# Mutating a minibinder against a CheY-like receiver domain

The target was a CheY chemotaxis protein, or CheY-like receiver domain, from Atopomonas. Its binding site spanned helices, strands and loops, combining aliphatic and aromatic side chains with polar and charged ones.

Target sequence: MSPTMRHFVLIEDNPLDIDLIQRAFARLGQAQALQVVASCSQARQLFAQWQNQEALPALILLDINLHGESGLDLLEELRAQPLTEHIPVVVLSSSQEHCDIKRAYRSGVNAYLQKPMEFAELRSLLAEIASFWGQHNITCH

Starting sequence of the 71-residue minibinder: MAAVVKTARRNAREYLKKEKKKKKVTDKEIEEEVIRIIAKMFARTLAKKKGISLKEAKRLLAEEVKEELRR

Backbone model:
Amino acid sequence: MSPTMRHFVLIEDNPLDIDLIQRAFARLGQAQALQVVASCSQARQLFAQWQNQEALPALILLDINLHGESGLDLLEELRAQPLTEHIPVVVLSSSQEHCDIKRAYRSGVNAYLQKPMEFAELRSLLAEIASFWGQHNITCH
Amino acid sequence: MAAVVKTARRNAREYLKKEKKKKKVTDKEIEEEVIRIIAKMFARTLAKKKGISLKEAKRLLAEEVKEELRR
């Protein structure tokens, strides 16, 4: 049985957080649906590839604290291009800075959420997000 | 929606305390902010999935948030 898959992009450079989120998606049976992008440079390469008629993700999970750059710059880039301006973006961040939250919403983020500290909470949060955006066009399964 | 609403509630409470410079934020204020967060997050996609208007999608999400917060 092959699931009808829509894919998710995680933009996160912290190896511990990447591992935790990958494990959460694996527990959901969706490990193959998660594409990890570990830097702003890699993210911009991926955005350019989408311009070449590649499949768009169903959701981008975005950390704003990316070494050397702000993930909010990536959000603004996504919203500036017609192809990508409607892709759902959820920021998952350990940051609670008001300026970051305000900037994210001004830039068109769908949600700014603080990462839960407990893995079980993080897993439940990701399960609900993935269930909402990941279940489309089921023709079998 | 329980985990997403729980996360959004925590985020709304902190945001409202700082944004409104209040010692105490009412449950009604938190509920309204959670509804805004959840609608911003999900309403467009929900409307498309169910073939309903954006306004109706927001209404359905608001009712679900209210139910979750009463629990």
């Amino acid at each position: 049985m092959s699931p009808t898959m829509r894919h998710f992009v995680l933009i996160e450079d912290n190896p511990l957080d990447i591992d935790l989120i990958q494990r959460a998606f694996a527990r959901l049976g969706q490990a193959q649906a998660l594409q990890v992008v570990a830097s702003c440079s890699q993210a911009r390469q991926l955005f350019a590839q989408w311009q070449n008629q590649e499949a768009l993700p169903a959701l981008i999970l975005l950390d704003i604290n990316l070494h050397g750059e702000s993930g909010l710059d990536l959000l603004e880039e996504l919203r500036a291009q017609p192809l990508t301006e409607h892709i759902p973006v959820v920021v998952l961040s350990s940051s609670q800075e008001h300026c970051d939250i305000k900037r994210a919403y001004r830039s068109g983020v769908n949600a700014y959420l603080q990462k839960p500290m407990e893995f079980a909470e993080l897993r439940s949060l990701l399960a609900e997000i993935a269930s909402f955006w990941g279940q489309h066009n089921i023709t079998c399964h | 929606m329980a985990a997403v609403v729980k996360t959004a509630r925590r985020n709304a409470r902190e945001y409202l305390k700082k944004e409104k410079k209040k010692k105490k934020v009412t449950d009604k204020e938190i509920e309204e902010e959670v509804i805004r967060i959840i609608a911003k997050m999900f309403a467009r996609t929900l409307a498309k999935k169910k073939g309903i208007s954006l306004k109706e999608a927001k209404r359905l999400l608001a009712e679900e948030v209210k139910e979750e917060l009463r629990r």

All structures and binding outcomes described here were computed, and none was measured. Each mutant was made from the best design so far, called the reference, and compared with it. Mutations always refer to the binder.

1. The pair p.Thr7Asn/p.Lys49Arg made predicted binding no different. In the binder's first helix, Asn7 still lay against target Leu113 and Leu125 and gained a hydrogen bond to the target's Gln114 backbone, while binder Asn11 traded that bond for others. In the second helix, Arg49 rested on target Phe132 but lost lysine's bond to that residue's backbone and its contact with target His136. The starting design remained the reference.

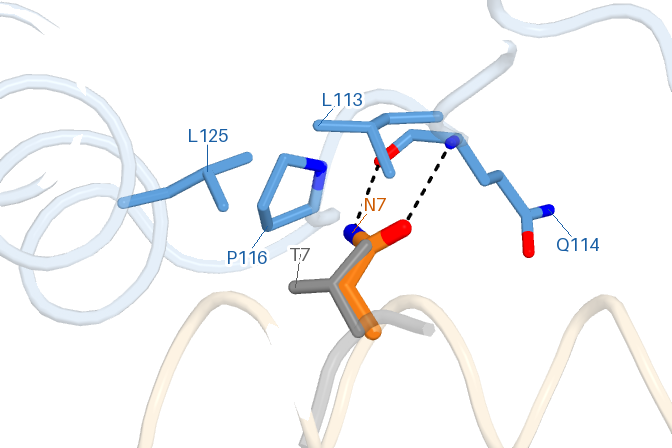
The p.Thr7Asn site, with the old side chain in gray, the new one in orange, and target Leu113, Gln114, Pro116 and Leu125 in blue. Here and below, any dashes link polar atoms that lie close in one sampled model; some don't hold up in repeat predictions, and the text doesn't count them.

2. The combination p.Val4Thr/p.Glu14Ala was highly unfavorable for modelled binding, and the mutant could not be placed reliably. In the first helix, Val4 had nestled against target Leu125 and Glu128, whereas Glu14 only grazed target Gln96. A polar hydroxyl beside the leucine was a plausible cause, although neither mutation was tested alone.

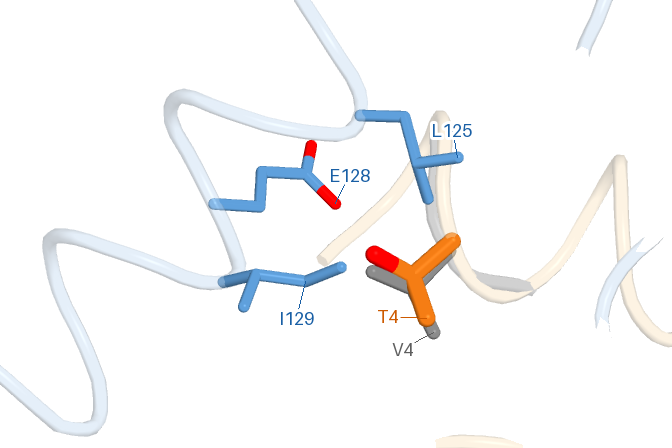
The p.Val4Thr site, overlaid on the reference pose, with target Leu125, Glu128 and Ile129.

3. The predicted outcome of p.Met41Phe for engagement of the target was a large loss, with no dependable binding mode. From the second helix, Met41 had reached among target Val90, Ala111, Leu113, Ile129 and Trp133. This hydrophobic pocket probably accommodated a flexible chain better than a broad, rigid ring.

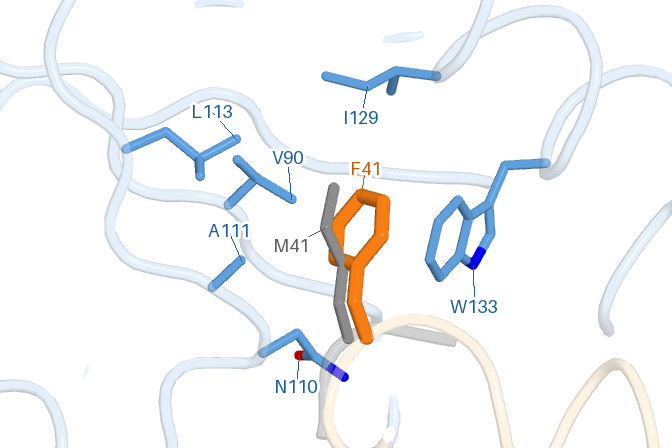
The p.Met41Phe site among target Val90, Ala111, Leu113, Ile129 and Trp133.

4. Introducing p.Ala2Gly/p.Ala3Gln sharply decreased computed affinity and left the binder's position uncertain. Both alanines, at the start of the first helix, had hydrogen-bonded through their backbones to target Glu128, and Ala3 had also touched target Ser124. Glycine may have loosened this turn, or glutamine may have crowded it.

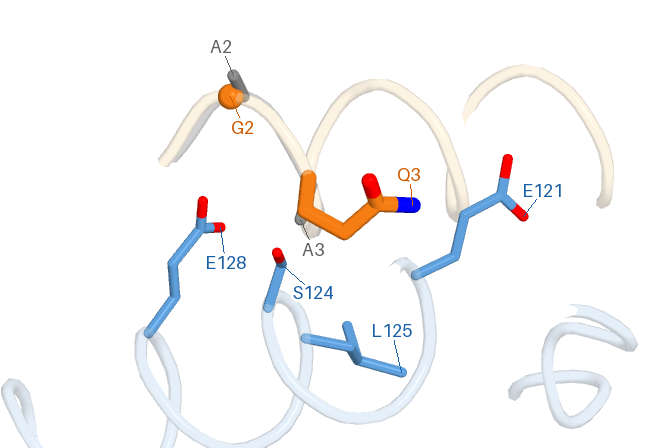
The p.Ala2Gly/p.Ala3Gln sites with target Glu121, Ser124, Leu125 and Glu128.

5. According to the model, p.Glu19Gln/p.Lys49Ser likely had little effect on binding. In the first helix, Gln19 gave up glutamate's salt bridge to target Lys102, while Ser49 hydrogen-bonded to target His136 instead of the Phe132 backbone. Neither original bond appeared essential, and the reference stayed the same.

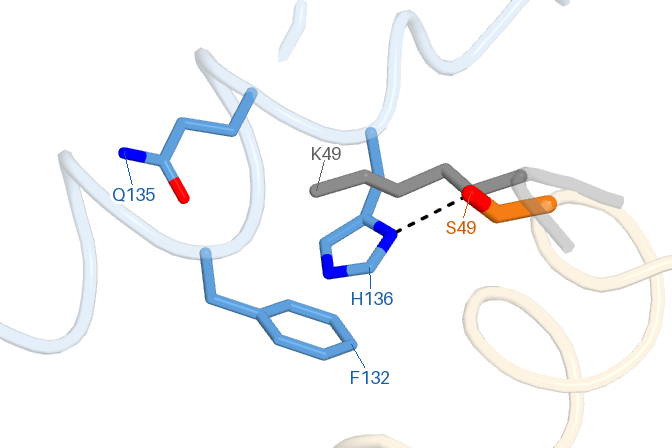
The p.Lys49Ser site with target Phe132, Gln135 and His136.

6. The pair p.Ala2Glu/p.Asn11Arg made predicted binding weaker, and no trustworthy pose emerged. Asn11 had fitted against target Gln114 and bonded to its backbone, a role for which arginine may have been too long. Alternatively, Glu2 may have been repelled by target Glu128.

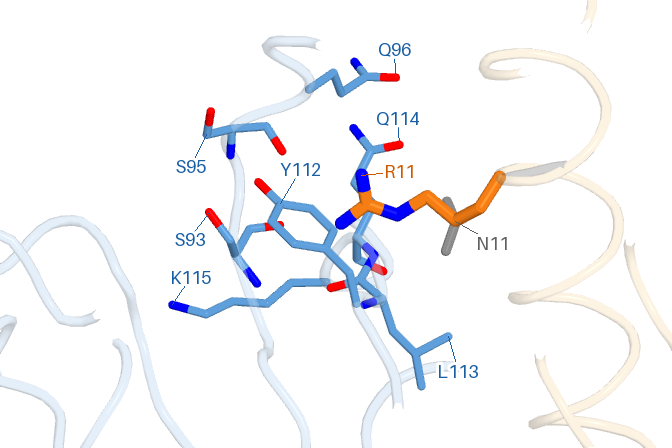
The p.Asn11Arg site, overlaid on the reference pose, with target Gln96, Tyr112, Leu113 and Gln114.

7. The combination p.Met1Ile/p.Phe42Lys was strongly unfavorable for computed binding, leaving the arrangement of the complex in doubt. Terminal Met1 had only brushed target Glu128, but Phe42, in the second helix, had leaned on target Phe132 and Trp133. Replacing a ring with a charge on that aromatic surface seemed the likelier problem.

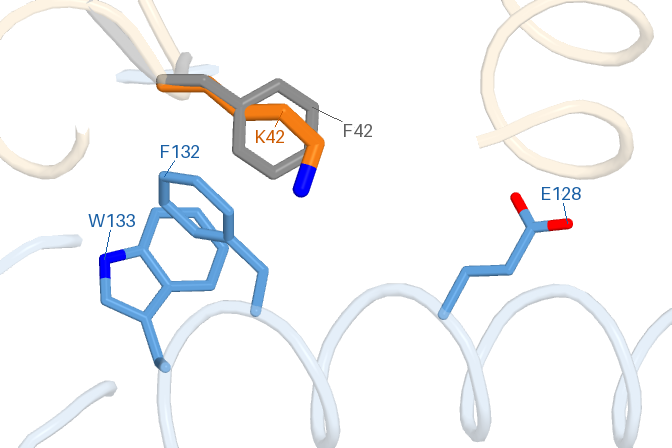
The p.Phe42Lys site, overlaid on the reference pose, with target Glu128, Phe132 and Trp133.

8. The modelled outcome of p.Glu14Thr was essentially no change in engagement, and it was not kept. Threonine, like glutamate, scarcely reached target Gln96, suggesting a peripheral position. Binder Met41 lost its contact with target Leu113 at no evident cost.

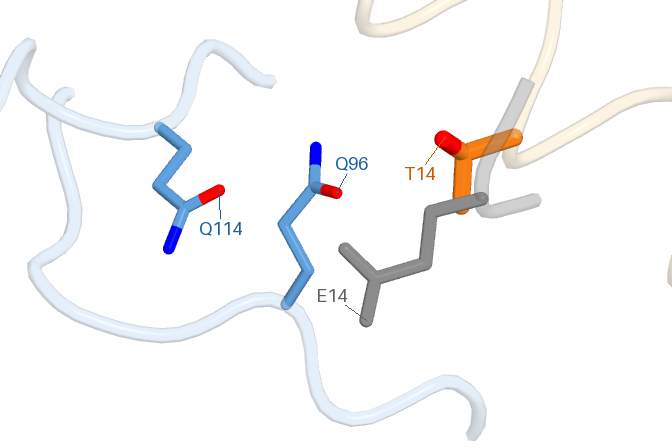
The p.Glu14Thr site with target Gln96 and Gln114.

9. Introducing p.Lys18Ser decreased predicted affinity. Lys18, in the first helix, had merely skimmed target Gln96 and His98, whereas serine sat against His98 and hydrogen-bonded to it. These contacts did not explain the loss, though serine's lower helix propensity may have contributed.

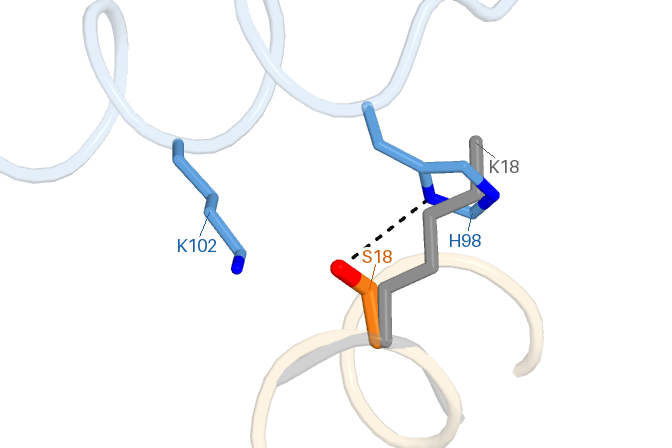
The p.Lys18Ser site, with the reference binder overlaid on the mutant's pose, beside target His98 and Lys102.

10. Judging by the model, p.Lys49Ala likely left binding about the same. Alanine still touched target His136 but made no bond to the target's Phe132 backbone, again suggesting that this bond contributed little. The reference was unchanged.

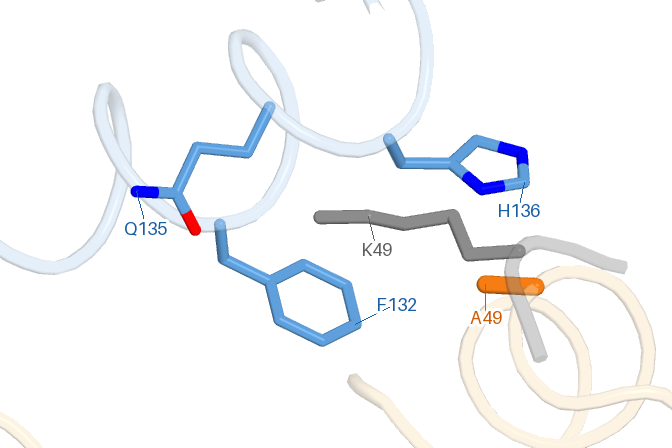
The p.Lys49Ala site with target Phe132, Gln135 and His136.

11. The pair p.Lys40Arg/p.Phe42Tyr made predicted binding stronger, and this mutant became the reference. In the second helix, Arg40 preserved lysine's contacts with target Asn110, including a bond from its own backbone, and also reached target Tyr105. Tyr42 kept a ring against target Phe132 and Trp133. Either the added contact or the altered ring could have supplied the gain.

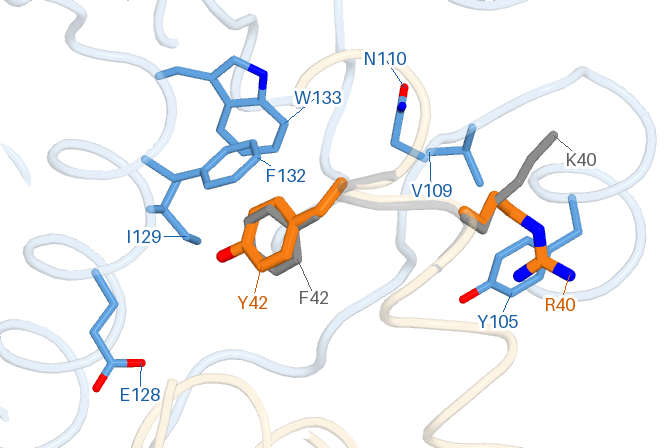
The p.Lys40Arg/p.Phe42Tyr sites with target Tyr105, Asn110, Phe132 and Trp133.

12. The combination p.Thr7Asn/p.Glu19Phe was unfavorable for modelled binding. Asn7 again took over Asn11's bond to the target's Gln114 backbone, but this time lost touch with target Leu125. Phe19 stayed against target His98, without the hydrogen bond that Glu19 made there in this reference or the salt bridge to target Lys102. Binder Tyr15 also parted from His98, so several losses may have added up.

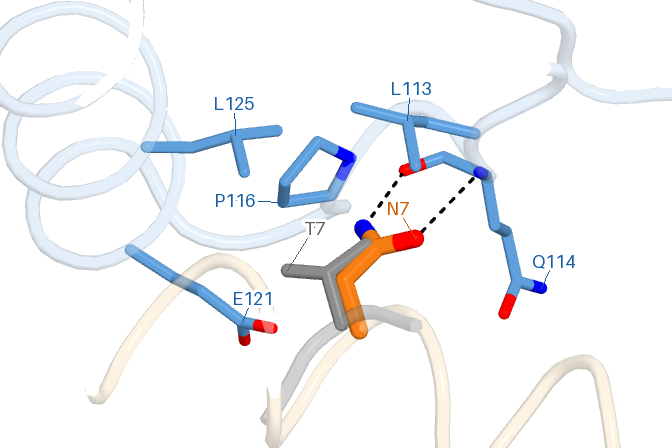
The p.Thr7Asn site with target Leu113, Gln114 and Leu125.

13. The computed outcome of p.Lys49Met was an improvement in engagement, and the mutation joined the reference. Lysine's bond to the backbone of target Phe132 gave way to packing against both Phe132 and His136. A long, uncharged chain probably suited these rings, since arginine, serine and alanine had each rested on only one.

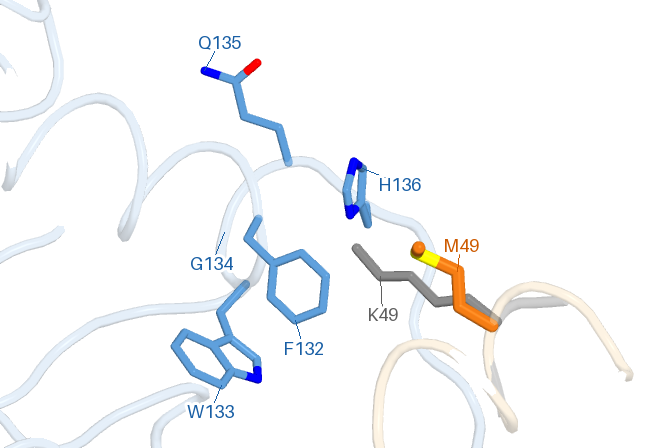
The p.Lys49Met site with target Phe132, Trp133, Gln135 and His136.

14. Introducing p.Lys6Ala/p.Tyr42Phe greatly decreased predicted affinity. In the first helix, Ala6 lost lysine's contact with target Glu121, and Asn11 slipped away from target Gln96. Phe42 retained the same aromatic partners as tyrosine. The cost could have come from removing a positive charge near Glu121, from losing the tyrosine hydroxyl, or from both.

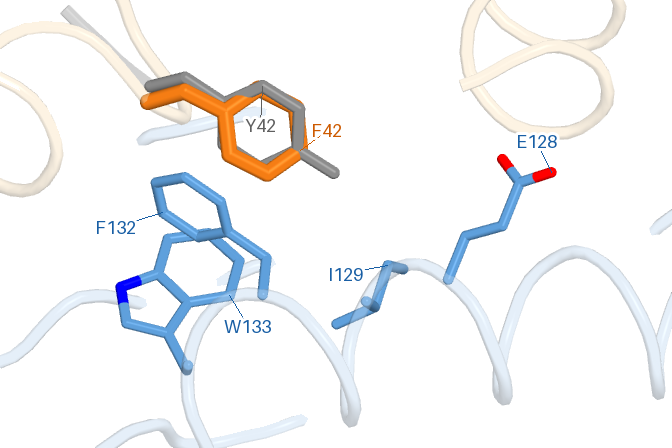
The p.Tyr42Phe site with target Glu128, Ile129, Phe132 and Trp133.

15. From what the model indicated, p.Thr7Ser likely diminished binding severely. Serine bonded to the backbone of target Gln114 but gave up the packing against target Leu113 and Leu125. Contacts gained elsewhere did not compensate, suggesting that threonine's methyl group mattered more on this hydrophobic patch than a new hydrogen bond.

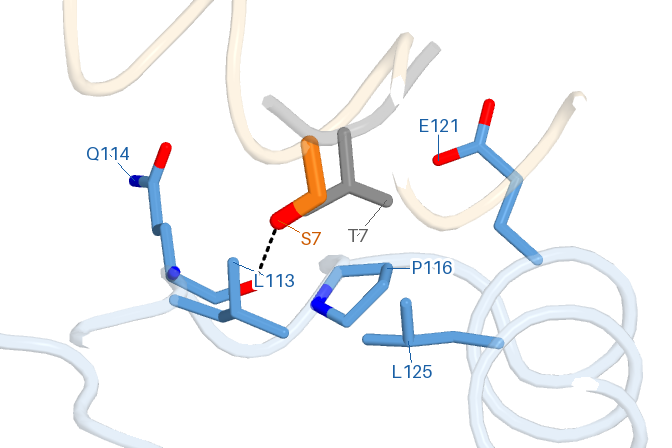
The p.Thr7Ser site with target Leu113, Gln114 and Leu125.

16. The mutation p.Arg10Val made predicted binding much weaker. It removed a salt bridge from the first helix to target Glu121, and binder Lys6 lost contact with that glutamate too. Binder Asn11, Arg40 and Met41 picked up contacts, but these apparently could not replace the charge pairing.

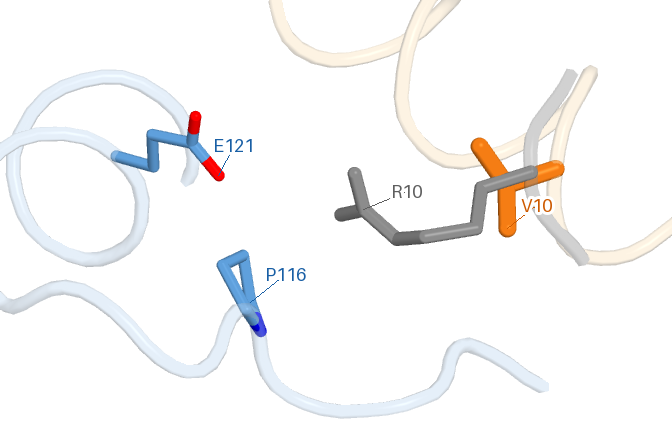
The p.Arg10Val site with target Pro116 and Glu121.

17. The pair p.Arg40Ile/p.Ala43Gly was favorable for modelled binding and was kept. Ile40 lay against target Tyr105, as arginine had, and the backbone of binder Met41 gained a bond to target Asn110. Position 43, also in the second helix, made no lasting target contact before or after. Nonpolar isoleucine may have suited the tyrosine ring, or glycine may have let the backbone adjust.

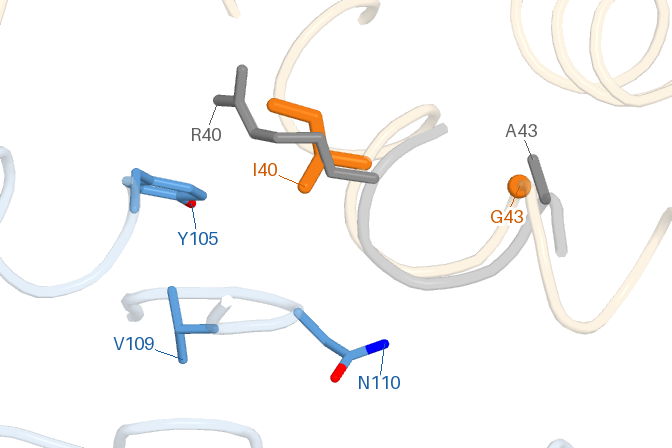
The p.Arg40Ile/p.Ala43Gly sites with target Tyr105, Val109 and Asn110.

The best design was mutant 17, which differed from the start by p.Lys40Ile/p.Phe42Tyr/p.Ala43Gly/p.Lys49Met. It was predicted to bind far better than the starting design, with a confidently modelled interface.

Final sequence: MAAVVKTARRNAREYLKKEKKKKKVTDKEIEEEVIRIIAIMYGRTLAKMKGISLKEAKRLLAEEVKEELRR

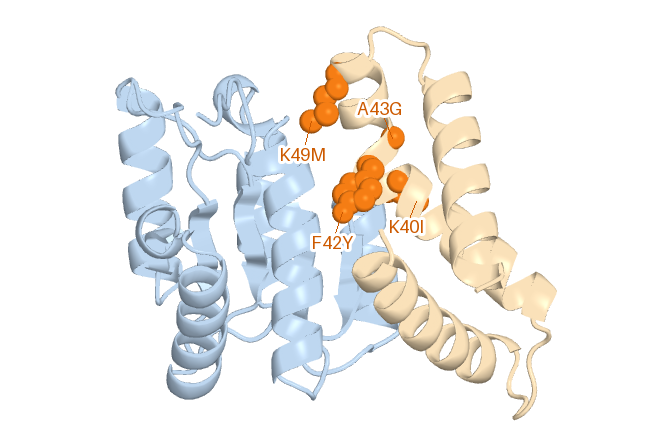
The whole final complex, with the target in pale blue, the binder in pale orange and the side chains that differ from the start as orange spheres.

Along the binder's first helix, the predictions favored keeping Ala2, Ala3 and Val4, whose backbones bonded to target Glu128. They also favored a side chain at position 7 that packed against both target Leu113 and Leu125, as threonine did, and a positive Arg10 opposite target Glu121. A compact, polar Asn11 met target Gln96 and Gln114, while Tyr15, which was never varied, covered target His98 and Ile101.

Along the second helix, the predictions favored flexible Met41 in the hydrophobic pocket, an aromatic residue at 42 beside the untested Thr45 on target Phe132 and Trp133, and a long nonpolar chain at 49 near target His136. Ile40, against target Tyr105, was favored in combination with Gly43.

The predictions disfavored phenylalanine at binder position 41, serine at 7 or 18, and valine at 10. Less certainly, because those mutations came in pairs, they also disfavored a charge at 42, arginine at 11, loss of Lys6 and changes to the first helical turn. Extra hydrogen bonds alone were a poor guide to predicted affinity, especially when they came at the expense of hydrophobic packing.